# A nanobody against the repressor SmtB

The starting design is a 122-residue nanobody (VHH) modelled against SmtB, an HTH-type transcriptional repressor from Neisseriaceae. All structures and binding outcomes here come from computation, not measurement.

Target sequence: MLKTAPILQPTPTLNETAQLFKALSNPQRLAILLDLNDDVRSLKELAESTGQPPTQLATHLEKLRQMGIVDHTRFMRILQYRIISPTVLSVLKTLQPENKIVA

Starting design: QVQLQESGGGSVQPGGSLTLSCAASGYTSSIVLMGWFRQAPGKENEGVAAIKIRSGSTTYADSVKGRFTISRDNAKDTVYLRMNSLKPEDTAIYYCASVVPYRGTGSGFDYWGQGTQVTVSS

The two are predicted to dock like this:
């Protein structure tokens, strides 16, 4: 089966951009997003890495999903979360320090 | 813009072994998860094994644990499914699939191979 992904990404509106920054301004959601920038993760893995209670994580993940920032893929009854917003991925890259710079 | 190509399928007797390969090309640096699915005749598509590309963490269906091993090479462009102790119920078309981070419209795997037939029969 041959699949072609779109090569053009829609430019976000001003309102969509404001919503993305609002999502990033919450420190608990920002921690989740930084973790997901590194890998796809289950709820259990996010709880282990962020230290946040699973019920609170589930609430944040659902808000992020409804905003179109994250999504999940089910594999054998376990949801694997990922960032799907190219804008959020770009912002997170800018916010992270340069990798492996020694002195 | 990821393309996946499976290889290594074939016919084998019960108890035999096969190794499937899935070569990825295109924007492979964006892949975060690769996995194998299978579909037997008249059955639903089911997940078999998956590997997270960055961490190497693996997940297996209960029906294949201890018999199948998913792995990747150091370049992370190819994923393997080593299948041991094959049984007739393992007969299926095996599909490689991958997940990328991008704005998606669904919750499934994003890119799929064409499939490779595995037949286990006496």
């Amino acid at each position: 089966m041959l699949k072609t992904a779109p090569i053009l990404q829609p430019t976000p509106t001003l309102n969509e951009t404001a919503q993305l920054f609002k999502a990033l301004s919450n420190p608990q959601r920002l921690a989740i997003l930084l973790d997901l920038n590194d890998d796809v993760r289950s709820l259990k893995e996010l709880a282990e890495s962020t230290g946040q209670p699973p019920t609170q994580l589930a609430t944040h993940l659902e808000k992020l999903r409804q905003m179109g920032i994250v999504d999940h893929t089910r594999f054998m009854r376990i949801l694997q979360y990922r960032i799907i917003s190219p804008t959020v991925l770009s912002v997170l890259k800018t916010l992270q320090p340069e990798n492996k710079i020694v002195a | 813009q990821v393309q996946l190509q499976e290889s290594g399928g074939g016919s084998v007797q019960p108890g035999g072994s096969l190794t499937l390969s899935c070569a990825a090309s295109g924007y492979t640096s964006s892949i975060v998860l690769m996995g194998w699915f299978r579909q037997a005749p008249g059955k639903e598509n089911e997940g078999v094994a998956a590997i997270k590309i960055r961490s190497g963490s693996t997940t297996y269906a209960d029906s294949v644990k201890g018999r199948f091993t998913i792995s990747r090479d150091n370049a992370k462009d190819t994923v393997y499914l080593r299948m041991n102790s094959l049984k007739p119920e393992d007969t299926a078309i095996y599909y490689c699939a991958s997940v990328v981070p991008y704005r998606g419209t669904g919750s499934g795997f994003d890119y799929w191979g064409q499939g490779t037939q595995v037949t286990v029969s006496s």

Residues are numbered sequentially along each chain, not by an antibody scheme.

The binder sits across a target loop and the neighbouring strands. At the loop, binder V32 in CDR1 rests on target V40. In CDR2, K52 lies against target D39 and V40, hydrogen bonds to the V40 backbone and Q80, and forms a salt bridge with E45. Binder R54 hydrogen bonds to the backbone of target N37 and D38, and binder S55 to target D39.

On the strands, binder F37, A50, T59 and F109 surround target F75. In CDR3, V99 leans on target R82, D110 forms a salt bridge with it, and the S107 backbone hydrogen bonds to target T73.

## 1. V32Y/P101V/R103S

Carrying V32Y/P101V/R103S, the binder is about unchanged in predicted binding from the starting design, which remains the running best. Tyrosine at 32 rests on target V40 as valine did. In CDR3, valine at 101 only grazes target L89, much like proline, and serine at 103 brushes target R82 and I84 where arginine had no stable partner. Binder R54 stops packing against target D38.

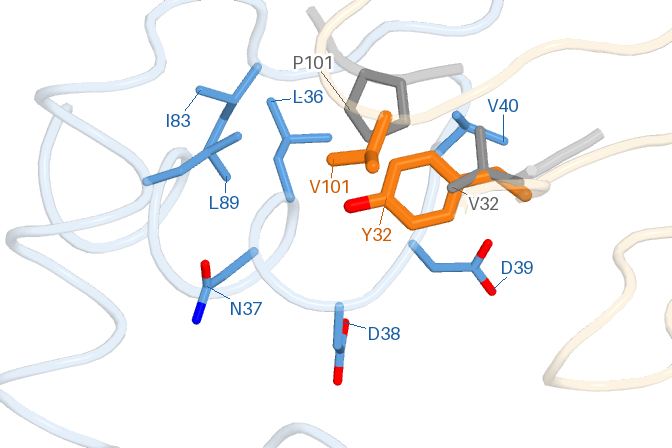
V32Y and P101V near target D39, V40, I83 and L89, with old side chains gray, new ones orange and target residues blue. These views use one predicted model apiece and draw its polar contacts as dashes; the text follows the consensus of the predictions, so the two can differ.

## 2. F109Y

Benchmarked against the running best, the F109Y variant ranks about equally for predicted binding and is not kept. The added hydroxyl hydrogen bonds to target Q80, and the ring stays on T73 but leaves F75. Binder K52 and R54 also lose packing against target V40 and D38, respectively. The polar gain may simply offset the lost packing.

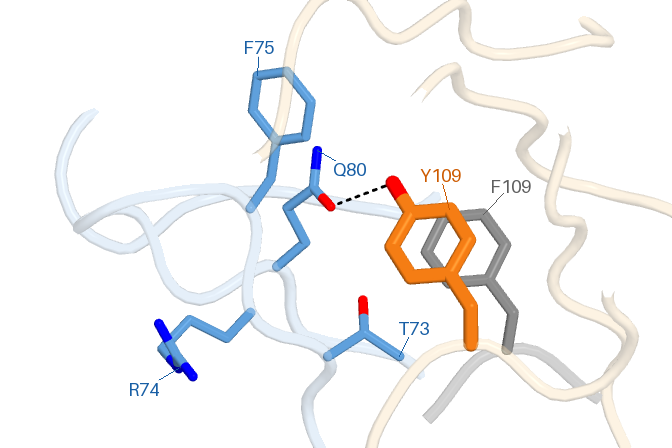
F109Y with target T73, R74, F75 and Q80.

## 3. R103K

The verdict on R103K is roughly neutral for predicted binding, so arginine stays. Lysine keeps the positive charge and only skims target R82. Binder S107 gains a backbone hydrogen bond with target R74, while R54 loses its bond to target D38 and F109 comes off target T73.

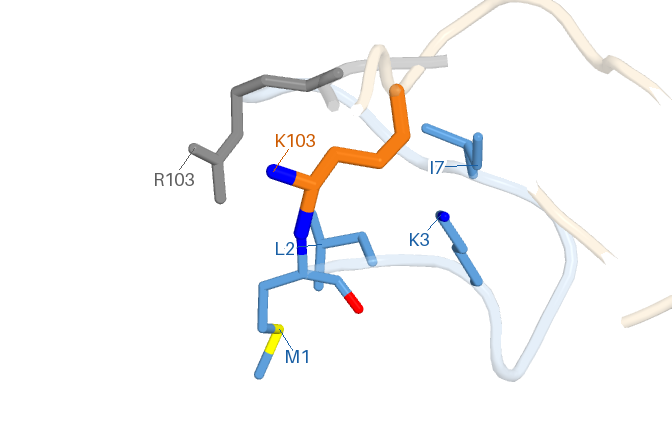
R103K with target M1, L2, K3 and I7, the old binder laid onto the new pose.

## 4. A50V

A50V has little effect on predicted binding and is not carried forward. Valine at this CDR2 position meets target F75 just as alanine does, and binder S107 picks up the backbone bond with target R74. The site appears to have room for a slightly larger nonpolar group without rewarding it.

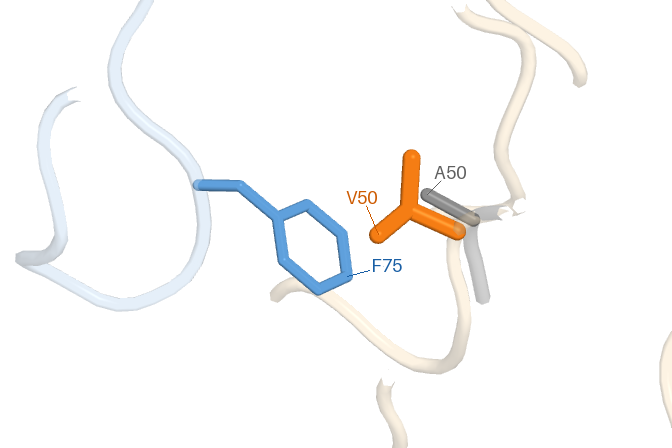
A50V beside target F75.

## 5. R103H

With R103H, the binder is predicted to bind about as well as the running best, which stands. Histidine makes only glancing contact with target I84. Binder L33 settles on target V40, and R54 loses its bond to the target D38 backbone. Serine, lysine and histidine have now all been tolerated at 103, suggesting that this side chain contributes little in the starting design.

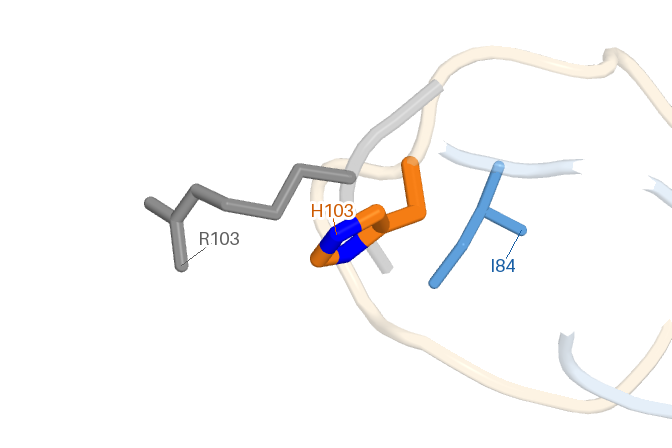
R103H near target I84, the old binder laid onto the new pose.

## 6. A50Y/K52M/D110Q

Against the running best, the A50Y/K52M/D110Q variant ranks lower for predicted binding and is dropped. It has no reliable pose, so only the old contacts offer clues. Methionine cannot reproduce the salt bridge from K52 to target E45, glutamine lacks the charge that paired D110 with target R82, and tyrosine may crowd target F75. The loss cannot be assigned to any one replacement.

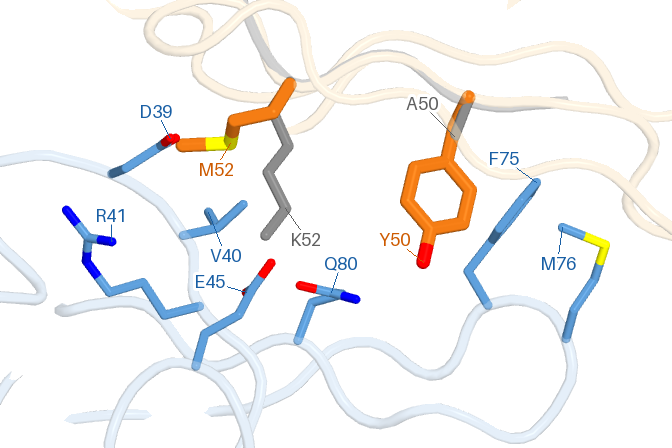
K52M and A50Y with target D39, V40, E45 and F75, the variant laid onto the earlier design's pose.

## 7. K52R

K52R is predicted to destabilize binding, and lysine stays. Although the charge is preserved, the variant cannot be placed on the target with confidence. Lysine fits against target D39 and V40 while its amino group reaches the V40 backbone, E45 and Q80. Arginine's broad, flat guanidinium group probably cannot satisfy the same geometry.

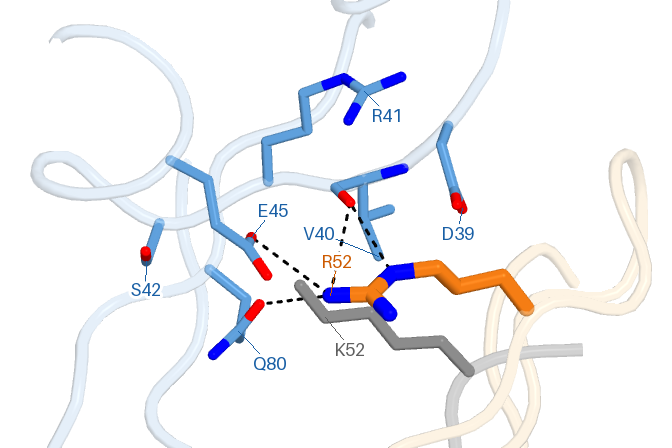
K52R with target D39, V40, E45 and Q80.

## 8. Y102E

Y102E improves predicted binding, and this variant becomes the running best. Tyrosine at this CDR3 position only brushes target I83 and I84, and glutamate only brushes I84. Binder L33 gains packing on target V40, while R54 loses its bond to target D38. These contacts do not explain the gain, though a negative charge may suit a surface that includes target R82.

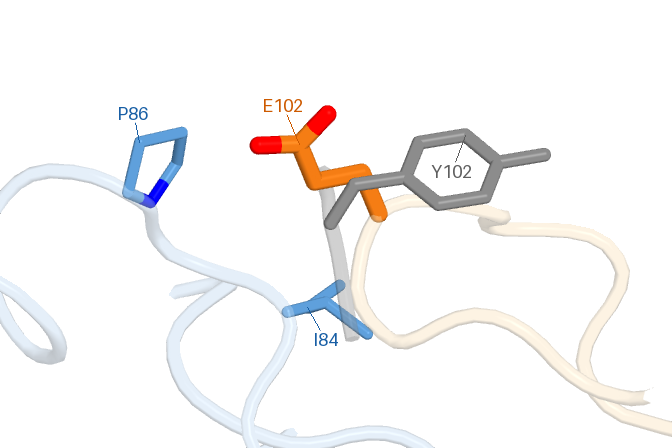
Y102E near target I84 and P86.

## 9. R103H/G108A/F109G

Carrying R103H/G108A/F109G, the binder is impaired in predicted binding, and the running best is retained. No dependable pose emerges. In the running best, the G108 backbone hydrogen bonds to target T73, and F109 covers target T73 and F75. Removing that ring or restricting the glycine could disturb the fit. R103H alone was neutral in the starting design, which casts suspicion on the other two replacements without separating them.

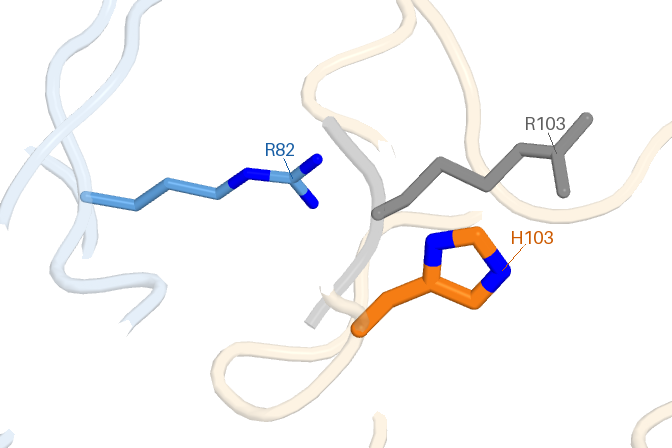
R103H near target R82.

## 10. G106N

Compared with the running best, the G106N variant ranks lower for predicted binding and is set aside. The glycine backbone hydrogen bonds to target H72, whereas asparagine holds no lasting contact. Glycine can adopt backbone angles that are costly for other residues, and CDR3 may need that freedom to lie along the strand.

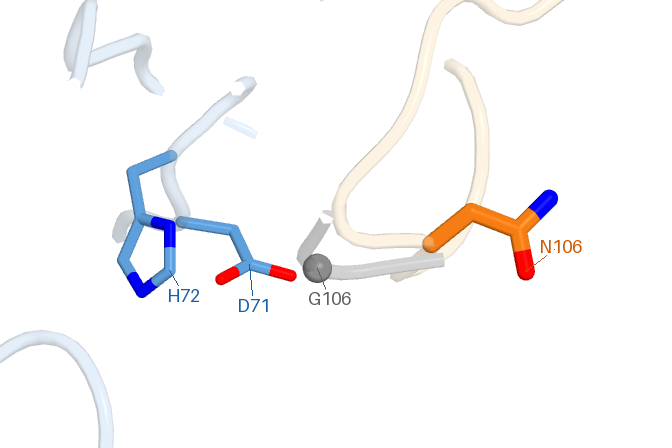
G106N near target D71 and H72.

## 11. K52R/E102V/F109L

K52R/E102V/F109L is predicted to be strongly destabilizing for binding and is discarded. Its pose is too uncertain to interpret. It repeats K52R, which was unfavorable alone, removes the glutamate gained in variant 8, and swaps the ring on target T73 and F75 for a smaller leucine. Several losses may add up, but their shares are unknown.

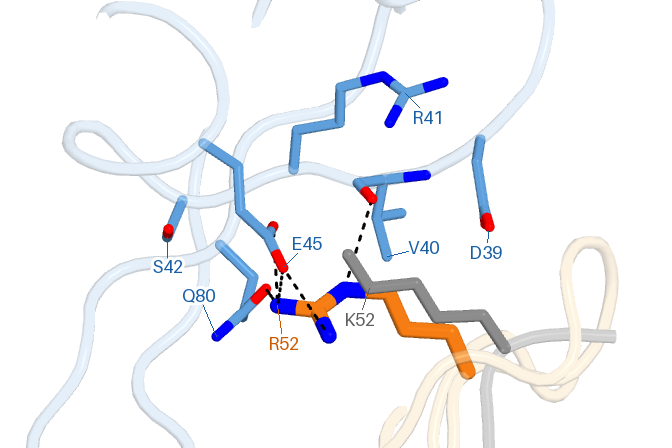
K52R with target D39, V40, R41, E45 and Q80.

## 12. V100T/S107G/D110H

V100T/S107G/D110H improves predicted binding, and all three CDR3 replacements join Y102E in the running best. Threonine at 100 keeps valine's backbone hydrogen bond to target R82. Serine at 107 only skims target H72, T73 and R74, whereas glycine makes a backbone-to-backbone bond with R74. At 110, a hydrogen bond from histidine replaces the salt bridge to target R82.

Binder L33 comes off target V40, and G108 loses its bond to target T73. A better fit along the strand is plausible, but no replacement can be credited individually.

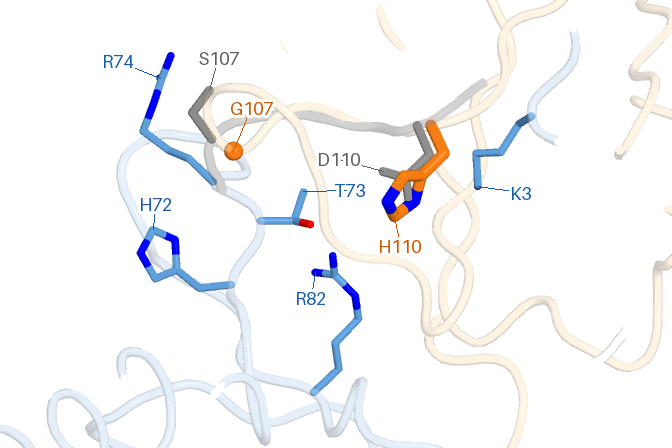
S107G and D110H with target H72, T73, R74 and R82.

## 13. E102G

With E102G, the binder is weaker in predicted binding, so glutamate stays. In the running best, the E102 backbone now hydrogen bonds to target R82, while glycine only grazes target R82, I83 and I84. Binder R54 regains its bond to target D38, but this does not compensate. Glycine may loosen this stretch of CDR3 as well as removing a helpful charge.

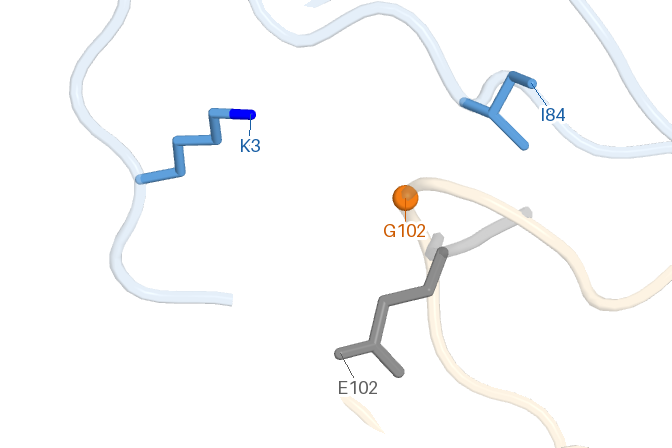
E102G with target K3 and I84.

## 14. P101E

Benchmarked against the running best, the P101E variant ranks higher for predicted binding and takes its place. Proline lightly touches target R82, I83 and I84, and glutamate lightly touches I83, I84 and L89, so the contacts offer no clear explanation. Valine also removed the proline in variant 1, with no net gain in that combination. This hints that the added negative charge matters.

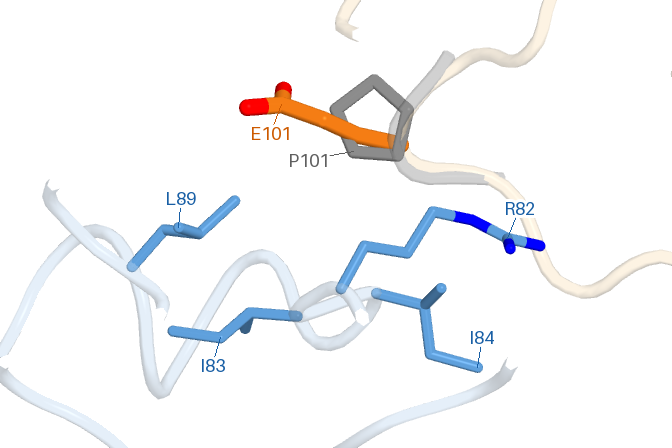
P101E with target R82, I83, I84 and L89.

## 15. Y27D/A50G/F109V

The verdict on Y27D/A50G/F109V is unfavorable for predicted binding, and it is not kept. Aspartate at 27, in CDR1, loses tyrosine's faint contact with target A5. Glycine at 50 hardly reaches target F75, and valine at 109 keeps F75 but loses T73. Binder L33 and V99 move onto F75, with L33 also meeting target Q80, while binder T59 leaves target F75 and M76. Shrinking side chains around F75 seems to produce a poorer fit, although the replacements are not isolated.

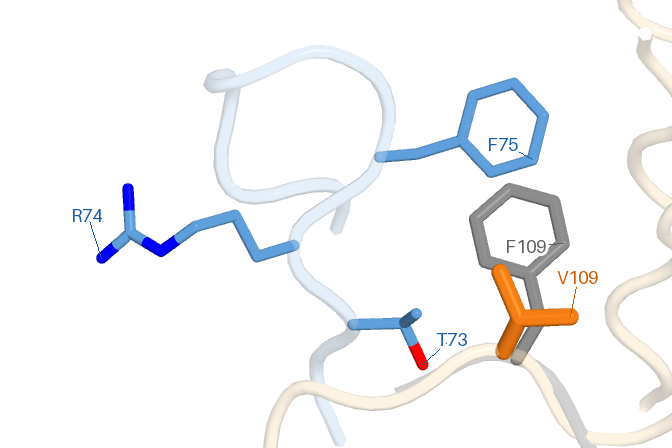
F109V with target T73, R74 and F75.

## 16. G104R

G104R weakens predicted binding, so glycine stays. Its backbone hydrogen bond to target D71 gives way to arginine packing against D71 and bonding to the target R65 backbone, which brings its positive charge close to that of R65. Binder E102 and H110 both lose their bonds to target R82, and binder R103 leaves target I84. Bulk and repulsion probably shift CDR3 out of place.

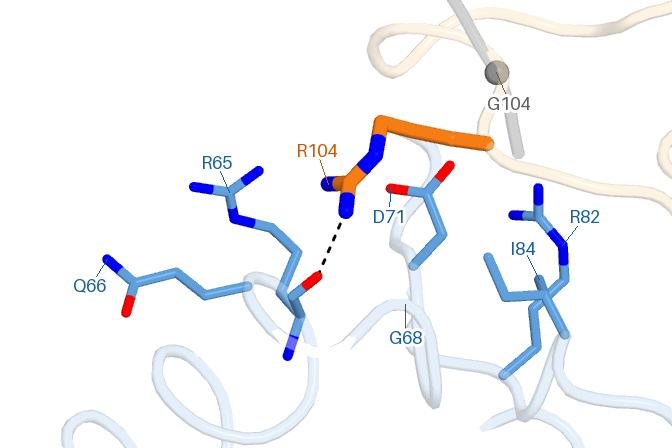
G104R with target R65, D71, R82 and I84.

## The resulting design

The best design overall is variant 14, which carries V100T/P101E/Y102E/S107G/D110H, all in CDR3. Its predicted binding is far better than that of the starting design, and its interface is modelled with confidence.

Final design: QVQLQESGGGSVQPGGSLTLSCAASGYTSSIVLMGWFRQAPGKENEGVAAIKIRSGSTTYADSVKGRFTISRDNAKDTVYLRMNSLKPEDTAIYYCASVTEERGTGGGFHYWGQGTQVTVSS

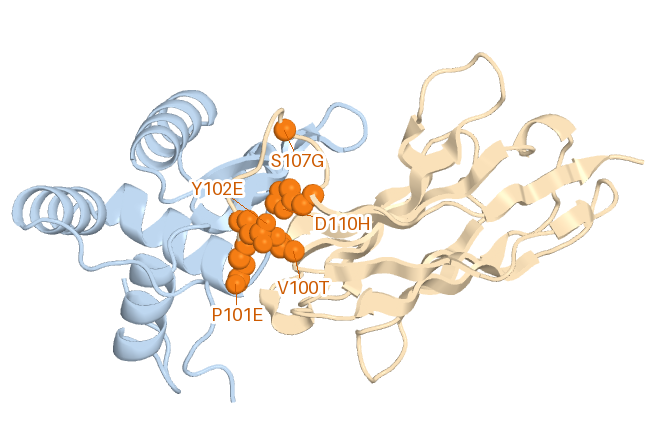
The whole final complex, with the target pale blue, the binder pale orange and side chains that differ from the start as orange spheres.

## What this target wants

The predictions favor lysine at binder position 52, lying against target D39 and V40 and paired with E45. Even arginine substitutes poorly. Around target F75, they favor keeping the packing from binder F37, A50, T59 and F109. Position 50 accepts alanine or valine, and 109 accepts phenylalanine or tyrosine. Every variant with a smaller residue at 109 fares worse, though each carries other replacements too.

Along the target strands, the modelled interface relies heavily on the CDR3 backbone: binder T100 and E102 bond to target R82, G104 to D71, and G107 to R74. Glycine is favored at 104 and 106, and glutamate at 101 and 102, although neither glutamate forms a modelled salt bridge. Position 110 can meet target R82 through histidine without an acidic side chain, and 103 appears tolerant.

The predictions argue against replacing K52, thinning the packing around target F75, enlarging G104 or G106, and placing a bulky positive side chain at 104, beside target R65.